A surface made of acids, histidines, small polar side chains and exposed backbone poses an awkward chemical problem. A binder has to strip water from those groups and then supply partners of its own, at the right distances and angles. That was the task for a nanobody directed at a YlxR domain-containing protein from Propionibacteriaceae.

Target sequence: MNPQRTCIGCRAVDDQTTLVRLVRQGVTVVDGTSPRLPGRGAYVHSHCLELAERRHAIRRAFGPGAELDPAARSVILRSGS

Starting nanobody: QVQLQESGGGLVEAGGSLRLSCLGSGLTISKYSIGWFRQAPGKEREFVASISSSGGSTNYADSVKGRFTISRDNAKNTVYLQMSSLKPEDTAVYYCAGSRARRIQVWGQGTQVTVSS

In silico complex, binder last:
């Protein structure tokens, strides 16, 4: 059984395997899913990332100054086909 | 090749109801967490409702609570949005989107909902 985590965007509780794990490194928040990076994680569906940004959920999770790395943001928002 | 397909949109009078469907095509929808979003002309895409991959957790935007219900039927590979008590401000293109495992996400092409007053 996989751990359950709350998406910081939509607040649904979901299987960890459906979520991106975000981790703060210095002032920058990065994708810490694979390889799993150390530190406190916050979790978000990739389709909820923009929602999480509008709700200020990344800074709420990681404190003032935390900003999502633009490269990580771009990769997380890329649609599949 | 399109992995999610919305249907059920249309023109409806205020106070009416519609049921939108989000069909998985070429994917197994039970592996995805699914959200409904909408976008009216000239506005940002906004969150409407979400359902976890297990179906055990749902969330709604405040503007639709009590009027919309999200559900899933994994046997039919479909997620539904039941919309009731529709208002003109619900007029938008409705999209379903899903994600699984890390950075895999898919979006449907949208279905138009128009609520006349």
């Amino acid at each position: 059984m996989n751990p359950q985590r709350t998406c910081i965007g939509c607040r649904a509780v979901d299987d960890q395997t459906t979520l991106v794990r975000l981790v703060r490194q210095g002032v920058t928040v990065v994708d810490g899913t694979s390889p799993r990076l150390p530190g406190r994680g916050a979790y978000v569906h990739s389709h909820c990332l923009e929602l999480a940004e509008r709700r200020h959920a990344i800074r709420r999770a990681f404190g003032p100054g935390a900003e999502l790395d633009p490269a990580a943001r771009s990769v997380i928002l890329r649609s599949g086909s | 090749q399109v992995q999610l397909q919305e249907s059920g949109g249309g023109l409806v009078e205020a106070g009416g109801s519609l049921r939108l469907s989000c069909l998985g095509s070429g994917l197994t929808i039970s592996k995805y967490s699914i959200g409904w979003f909408r976008q009216a002309p000239g506005k940002e895409r906004e969150f409407v409702a979400s359902i976890s991959s297990s179906g055990g957790s749902t969330n709604y935007a405040d503007s639709v609570k009590g009027r919309f219900t999200i559900s899933r039927d994994n046997a039919k590979n479909t997620v539904y949005l039941q919309m009731s008590s529709l208002k003109p401000e619900d007029t938008a293109v409705y999209y379903c989107a899903g994600s699984r495992a890390r950075r895999i996400q898919v979006w449907g092409q949208g279905t138009q909902v128009t609520v006349s007053s």

Residues are numbered sequentially along each chain, with no antibody numbering scheme. Every structure and every effect on binding here was predicted by computer, and none was measured.

In the starting model, the nanobody's CDR1 and CDR2 loops met the target around Cys10, Asp14 and His45. CDR3 reached target Thr17, Asp31, His47 and the C-terminal tail, while framework aromatics lay against Cys10, His47 and Leu51. A script chose the substitutions, and each variant was compared with the reference, meaning the best design up to that point. Substitutions always refer to the nanobody.

The first variant, A101G/I104P, altered CDR3, where Ala101 shared a backbone hydrogen bond with target Thr17 and Ile104 grazed target Ser46. With this pair engineered in, the target was predicted to find a tighter partner, and the variant became the reference. Gly101 bonded to the backbones of both Thr17 and Thr18, Pro104 rested against target Arg78 and Ser79, and the salt bridge to target Asp31 passed from binder Arg103 to Arg102. Glycine's freedom and proline's stiffness may have reshaped the loop together.

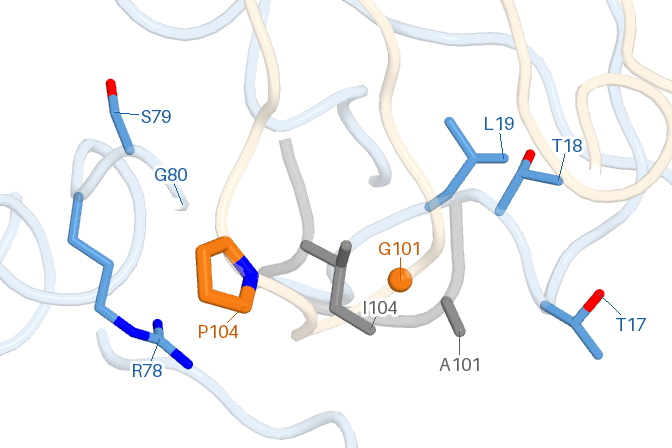
A101G/I104P near target Thr17, Thr18, Arg78 and Ser79, with old side chains in gray, new ones in orange and target residues in blue. Dashes in these pictures mark polar contacts in a single prediction; the discussion ignores those that don't recur across predictions.

G101D/R102Y replaced that glycine along with the arginine, which touched target Asp31, Thr33, Ser34 and Arg78. This variant was a drop, with weaker predicted binding. Asp101 kept the bond to Thr17 but lost Thr18, and Tyr102 merely brushed Ser34. Either loss could have been responsible.

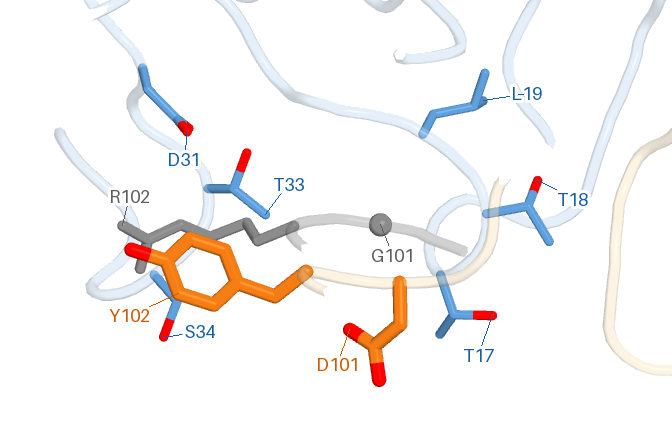
G101D/R102Y beside target Thr17, Thr18, Asp31 and Ser34.

S33N lengthened a CDR1 serine that hydrogen-bonded to target Asp14, Thr18 and His45. When introduced, it severely impaired predicted binding, and the nanobody could no longer be placed with confidence. Asparagine is also a good hydrogen bonder, so its extra bulk was the likelier problem.

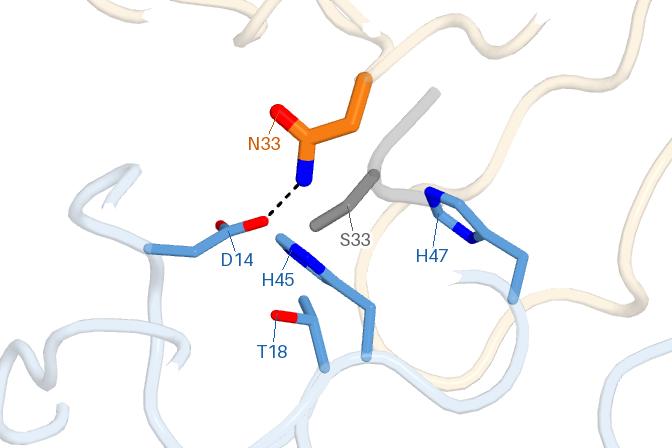
S33N among target Asp14, Thr18, His45 and His47.

P104I restored the original isoleucine in place of the proline lying against target Arg78 and Ser79. Here was the deal: modelled binding was far worse, with no reliable complex. Proline therefore seemed important alongside Gly101, perhaps because its ring restrained an otherwise flexible loop.

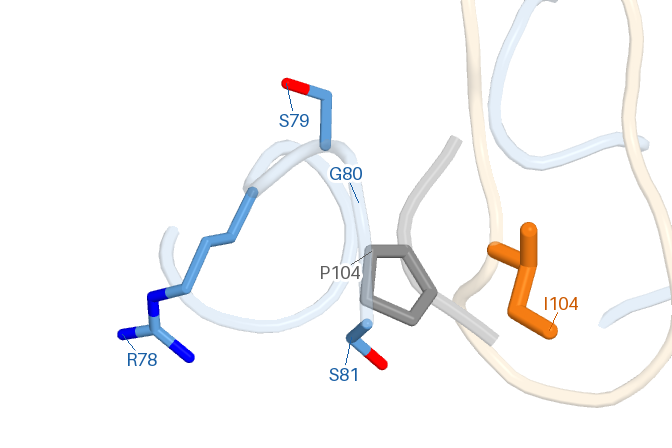
P104I beside target Arg78, Ser79 and Gly80.

G101N/Q105V changed the glycine bonded to target Thr17 and Thr18, plus a CDR3 glutamine that engaged target Ser46, His47, Leu77, Arg78 and Gly80. The target was expected to find this a looser partner. Asn101 lost Thr18, while Val105 kept the backbone bond to Gly80 but gave up those to Ser46 and Arg78. Binder Ser99 also lost hydrogen bonds, suggesting that the disturbance spread along the loop.

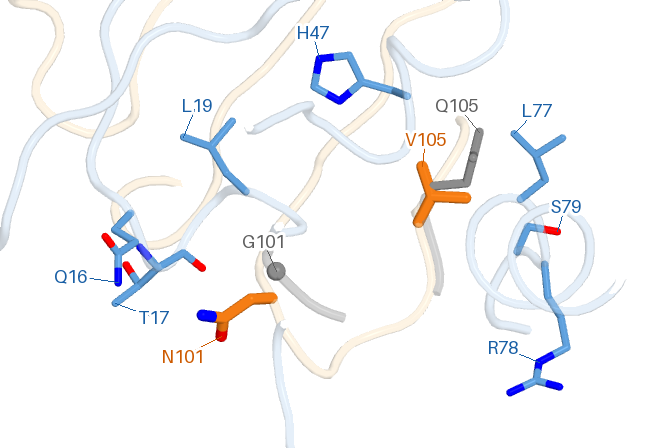
G101N/Q105V near target Thr17, His47, Leu77 and Arg78.

G35D/S50E put acids at CDR1 Gly35, which lightly touched target His47, and CDR2 Ser50, which sat against target Cys10. It was a drop, predicted to bind much worse and lacking a credible pose. Burying larger, charged groups would probably be costly here, though the blame could not be divided.

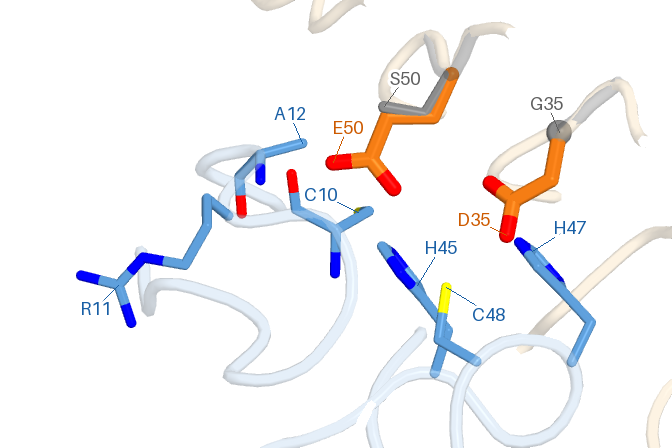
G35D/S50E laid onto the earlier design's pose, near target Cys10, His45 and His47.

R102Q removed the charge from the arginine that paired with target Asp31 and contacted Thr33, Ser34 and Arg78. The substitution improved predicted binding and was carried forward. Gln102 traded the salt bridge for a hydrogen bond to Asp31, nestled against Asp31, Thr33 and Ser34, and kept the bonds to Ser34 and Arg78. A shorter, neutral amide may have fitted more snugly while being cheaper to pull out of water.

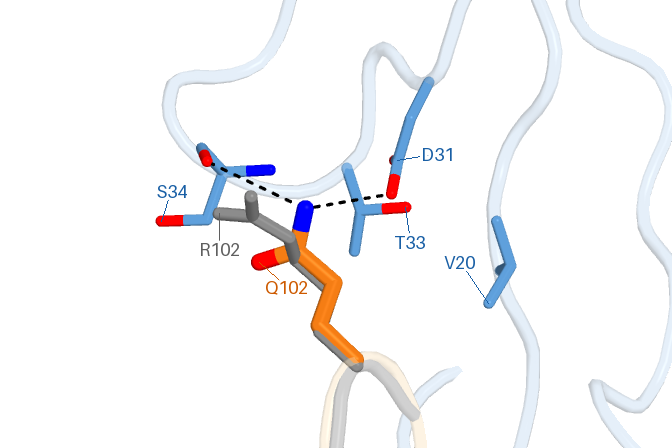
R102Q beside target Asp31, Thr33 and Ser34.

S33G deleted the serine side chain, which in this reference hydrogen-bonded to target Asp14 and His45. The computed result was far better binding, making this the new reference. Gly33 only skimmed target Asp14, Thr18, His45 and His47, so its own contacts did not explain the gain. Together with the asparagine result, it suggested a cramped spot where clearance was worth more than hydrogen bonds.

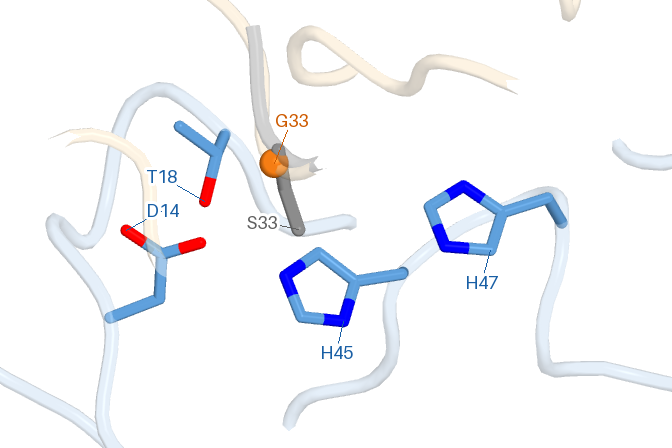
S33G among target Asp14, Thr18, His45 and His47.

G33P swapped that lightly touching glycine for proline. With it built in, the target was predicted to find a much looser partner, and no dependable pose emerged. Proline adds bulk, removes the backbone NH and restricts the chain, any of which could have prevented a close approach.

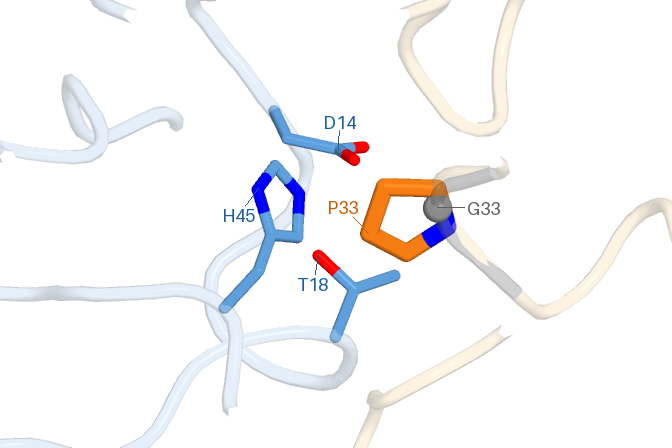
G33P laid onto the earlier design's pose, near target Asp14, Thr18 and His45.

G33K/P104V placed lysine at the glycine near target Asp14 and valine at the proline against target Arg78 and Ser79. This was another drop, with far weaker modelled binding and no trustworthy placement. Any attraction between lysine and Asp14 was evidently not enough. Both positions had already proved sensitive alone, so either could account for it.

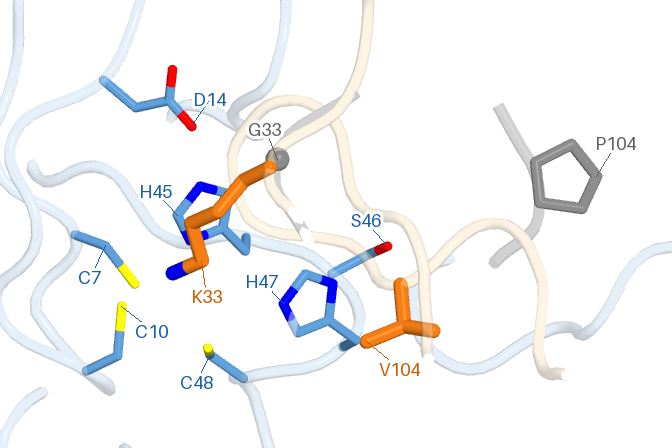
G33K/P104V laid onto the earlier design's pose, with target Asp14, His45, Ser46 and His47.

Y32T/S99N changed a CDR1 tyrosine that just reached target Thr18, and a CDR3 serine that lay against target His45 and hydrogen-bonded to Ser46 and His47. Together they sharply impaired predicted binding. Thr32 made only glancing contacts, while Asn99 bonded to His47 and the Thr18 backbone but lost Ser46. Binder Phe37 also left His47, and Gln102 lost its bond to Asp31. Disruption of the serine's compact network was a plausible cause, although it was not tested alone.

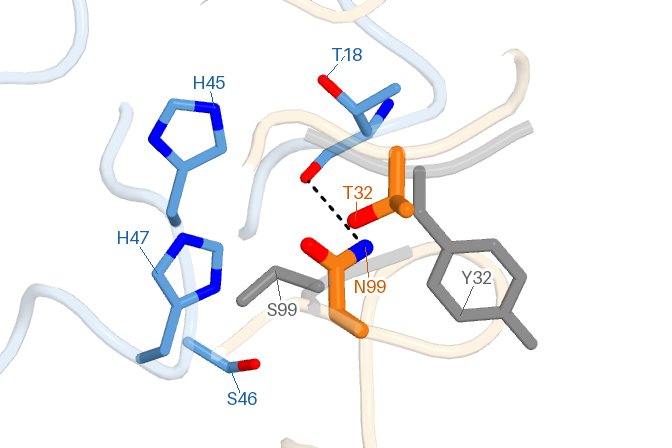
Y32T/S99N beside target Thr18, His45, Ser46 and His47.

G98E added a long acidic side chain to a CDR3 glycine in faint contact with target His47. The upshot was much worse predicted binding, without a convincing complex. A glycine with few contacts is not necessarily next to free space, and this one may have left room for the histidine.

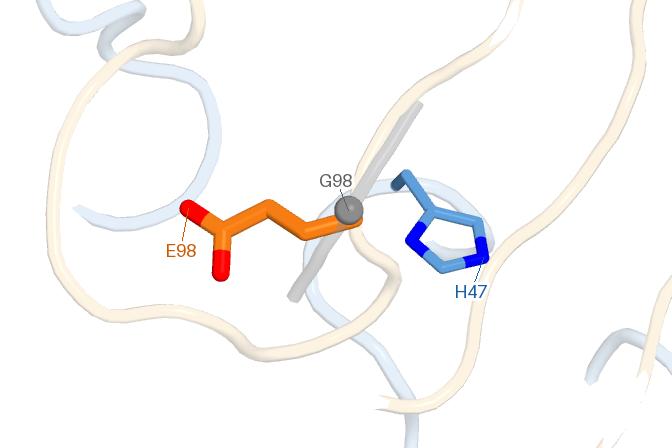
G98E laid onto the earlier design's pose, beside target His47.

S53F/P104L replaced a CDR2 serine, hydrogen-bonded to target Asp14 through both side chain and backbone, and the proline against target Arg78 and Ser79. The target was expected to find this a far looser partner, and its binding mode was unresolved. Phenylalanine cannot offer an acid the hydroxyl that serine does, but losing the proline might have been enough by itself.

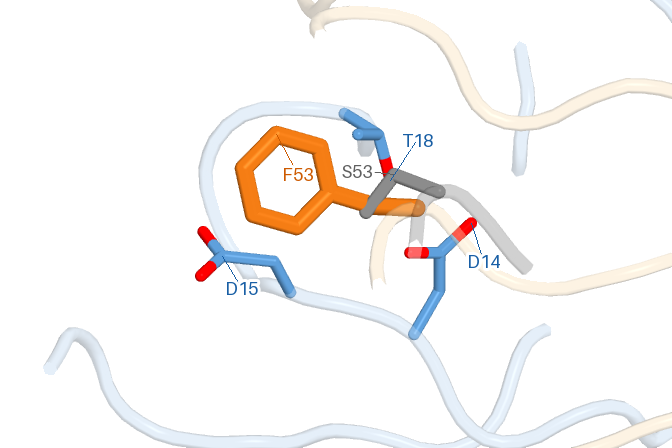
S53F near target Asp14, Asp15 and Thr18.

S50F enlarged the CDR2 serine resting on target Cys10. It was a drop, with much poorer computed binding. Phe50 actually touched more of the target, reaching Cys10, Ala12, His45 and His47. However, binder Asn59 lost target Arg11, and Gln105 lost its bond to the backbone of target Ile76. The ring may have acted as a wedge, gaining local contact while spoiling the wider fit.

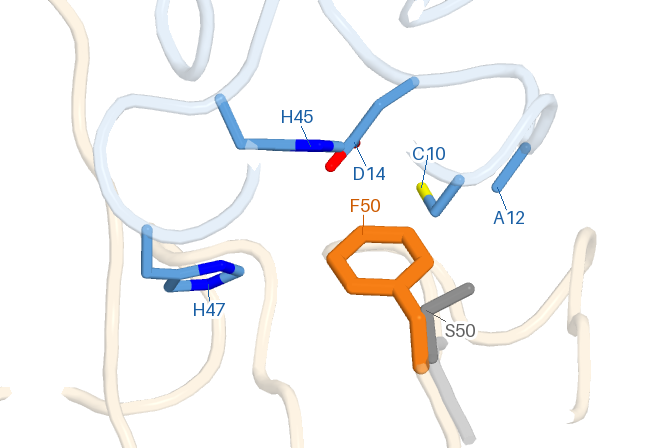
S50F among target Cys10, Ala12, His45 and His47.

Y32P exchanged the CDR1 tyrosine at the fringe of target Thr18 for proline. When introduced, it impaired predicted binding. Pro32 had no consistent contact with the target. Binder Gln102 picked up target Thr17 and Leu19, but Ser99 lost contacts with His45, Ser46 and His47. The tyrosine may thus have mattered mainly by supporting the neighboring loops.

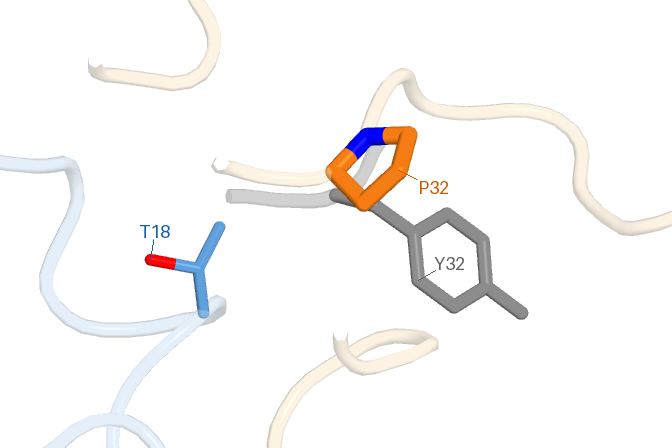
Y32P beside target Thr18.

G33D/G101V gave side chains to the glycine near target Asp14 and the glycine bonded to target Thr17 and Thr18. Modelled binding came out far worse, with no settled pose. Asp33 would bring like charges together in a narrow space, and branched Val101 could hinder the backbone pairing, but neither effect was isolated.

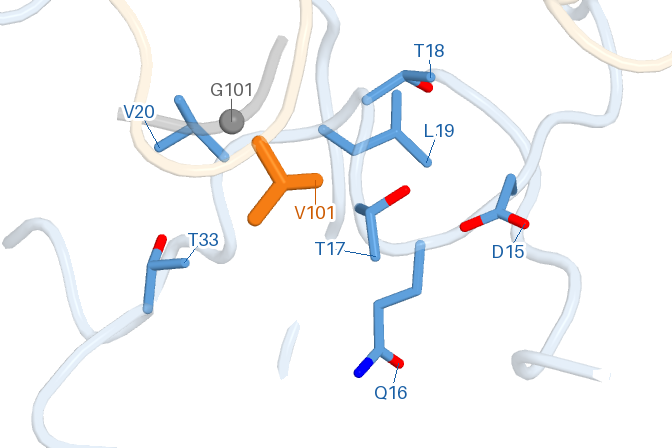
G101V laid onto the earlier design's pose, near target Thr17, Thr18 and Leu19.

Q102R put arginine back in place of the glutamine fitted against target Asp31, Thr33 and Ser34. The target was predicted to find this a much looser partner, and the complex could not be modelled confidently. That agreed with the earlier preference for glutamine, but the size of the loss was unexplained, since arginine had been tolerated with Ser33. The Gly33 design may have been less accommodating.

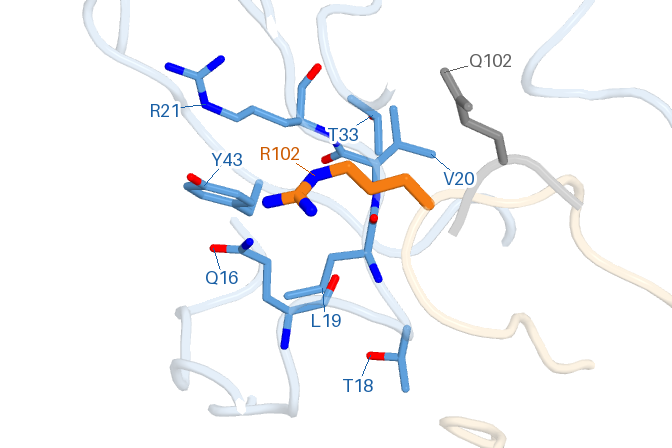
Q102R laid onto the earlier design's pose, near target Leu19, Val20 and Thr33.

P104I was tried again, now with Gly33 and Gln102 present and the proline still against target Arg78 and Ser79. It was a drop, with far weaker predicted binding and no reliable pose. The gains elsewhere had apparently not relieved the loop's need for proline.

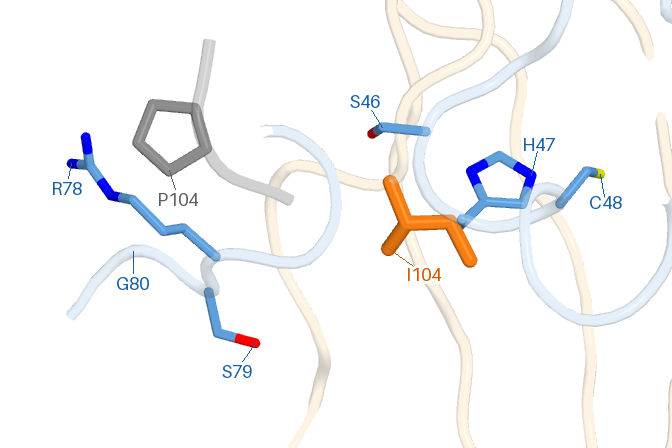
P104I laid onto the earlier design's pose, near target Arg78, Ser79 and Gly80.

Q102Y introduced an aromatic ring at the glutamine that hydrogen-bonded to target Asp31 and Ser34. It impaired predicted binding. Tyr102 made only a backbone bond to target Arg78, suggesting that the rigid ring could not follow the amide into its polar niche.

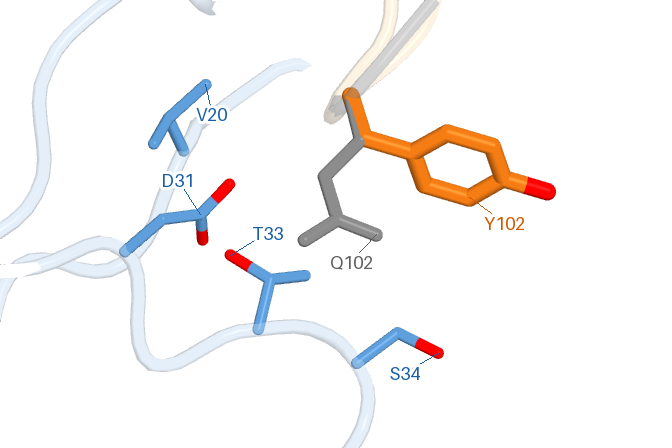
Q102Y beside target Asp31, Thr33 and Ser34.

The best design overall was therefore S33G/A101G/R102Q/I104P. It had a confidently modelled interface and was predicted to bind far better than the starting nanobody.

Final nanobody: QVQLQESGGGLVEAGGSLRLSCLGSGLTISKYGIGWFRQAPGKEREFVASISSSGGSTNYADSVKGRFTISRDNAKNTVYLQMSSLKPEDTAVYYCAGSRGQRPQVWGQGTQVTVSS

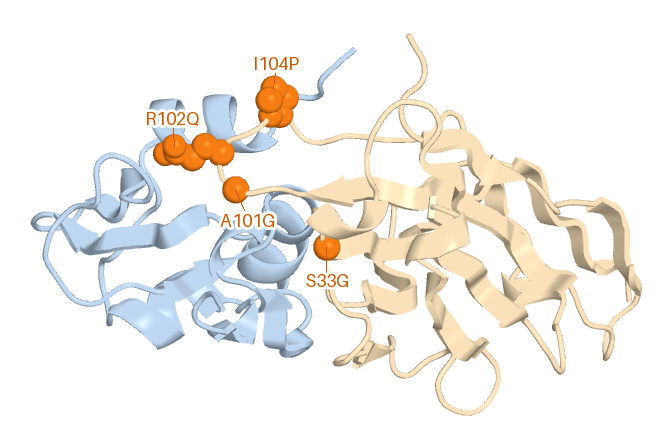
The whole final complex, with the target in pale blue, the binder in pale orange and side chains that differ from the start as orange spheres.

For this target, the predictions favor a close polar fit carried largely by CDR3. They favor Ser99 bonding to target Ser46 and His47, a neutral amide at 102 for target Asp31 and Ser34, and proline at 104 against target Arg78 and Ser79. Gly101 paired with the backbone of target Thr17 and Thr18, and Gln105 linked target Ser46 to the tail, although positions 99, 101 and 105 were only changed in combination. Outside CDR3, binder Ser53 served target Asp14, while Phe37 and Phe47 covered target His47, Cys10 and Leu51.

The predictions also favor leaving room, with glycine at binder positions 33 and 98 and a small residue at 50, and they favor keeping Tyr32 over proline. They argue against bulk or charge in those tight spots, arginine or tyrosine at 102, and branched aliphatic replacements for Pro104. In these models, extra contacts were no help when they came at the expense of the surrounding hydrogen bonds.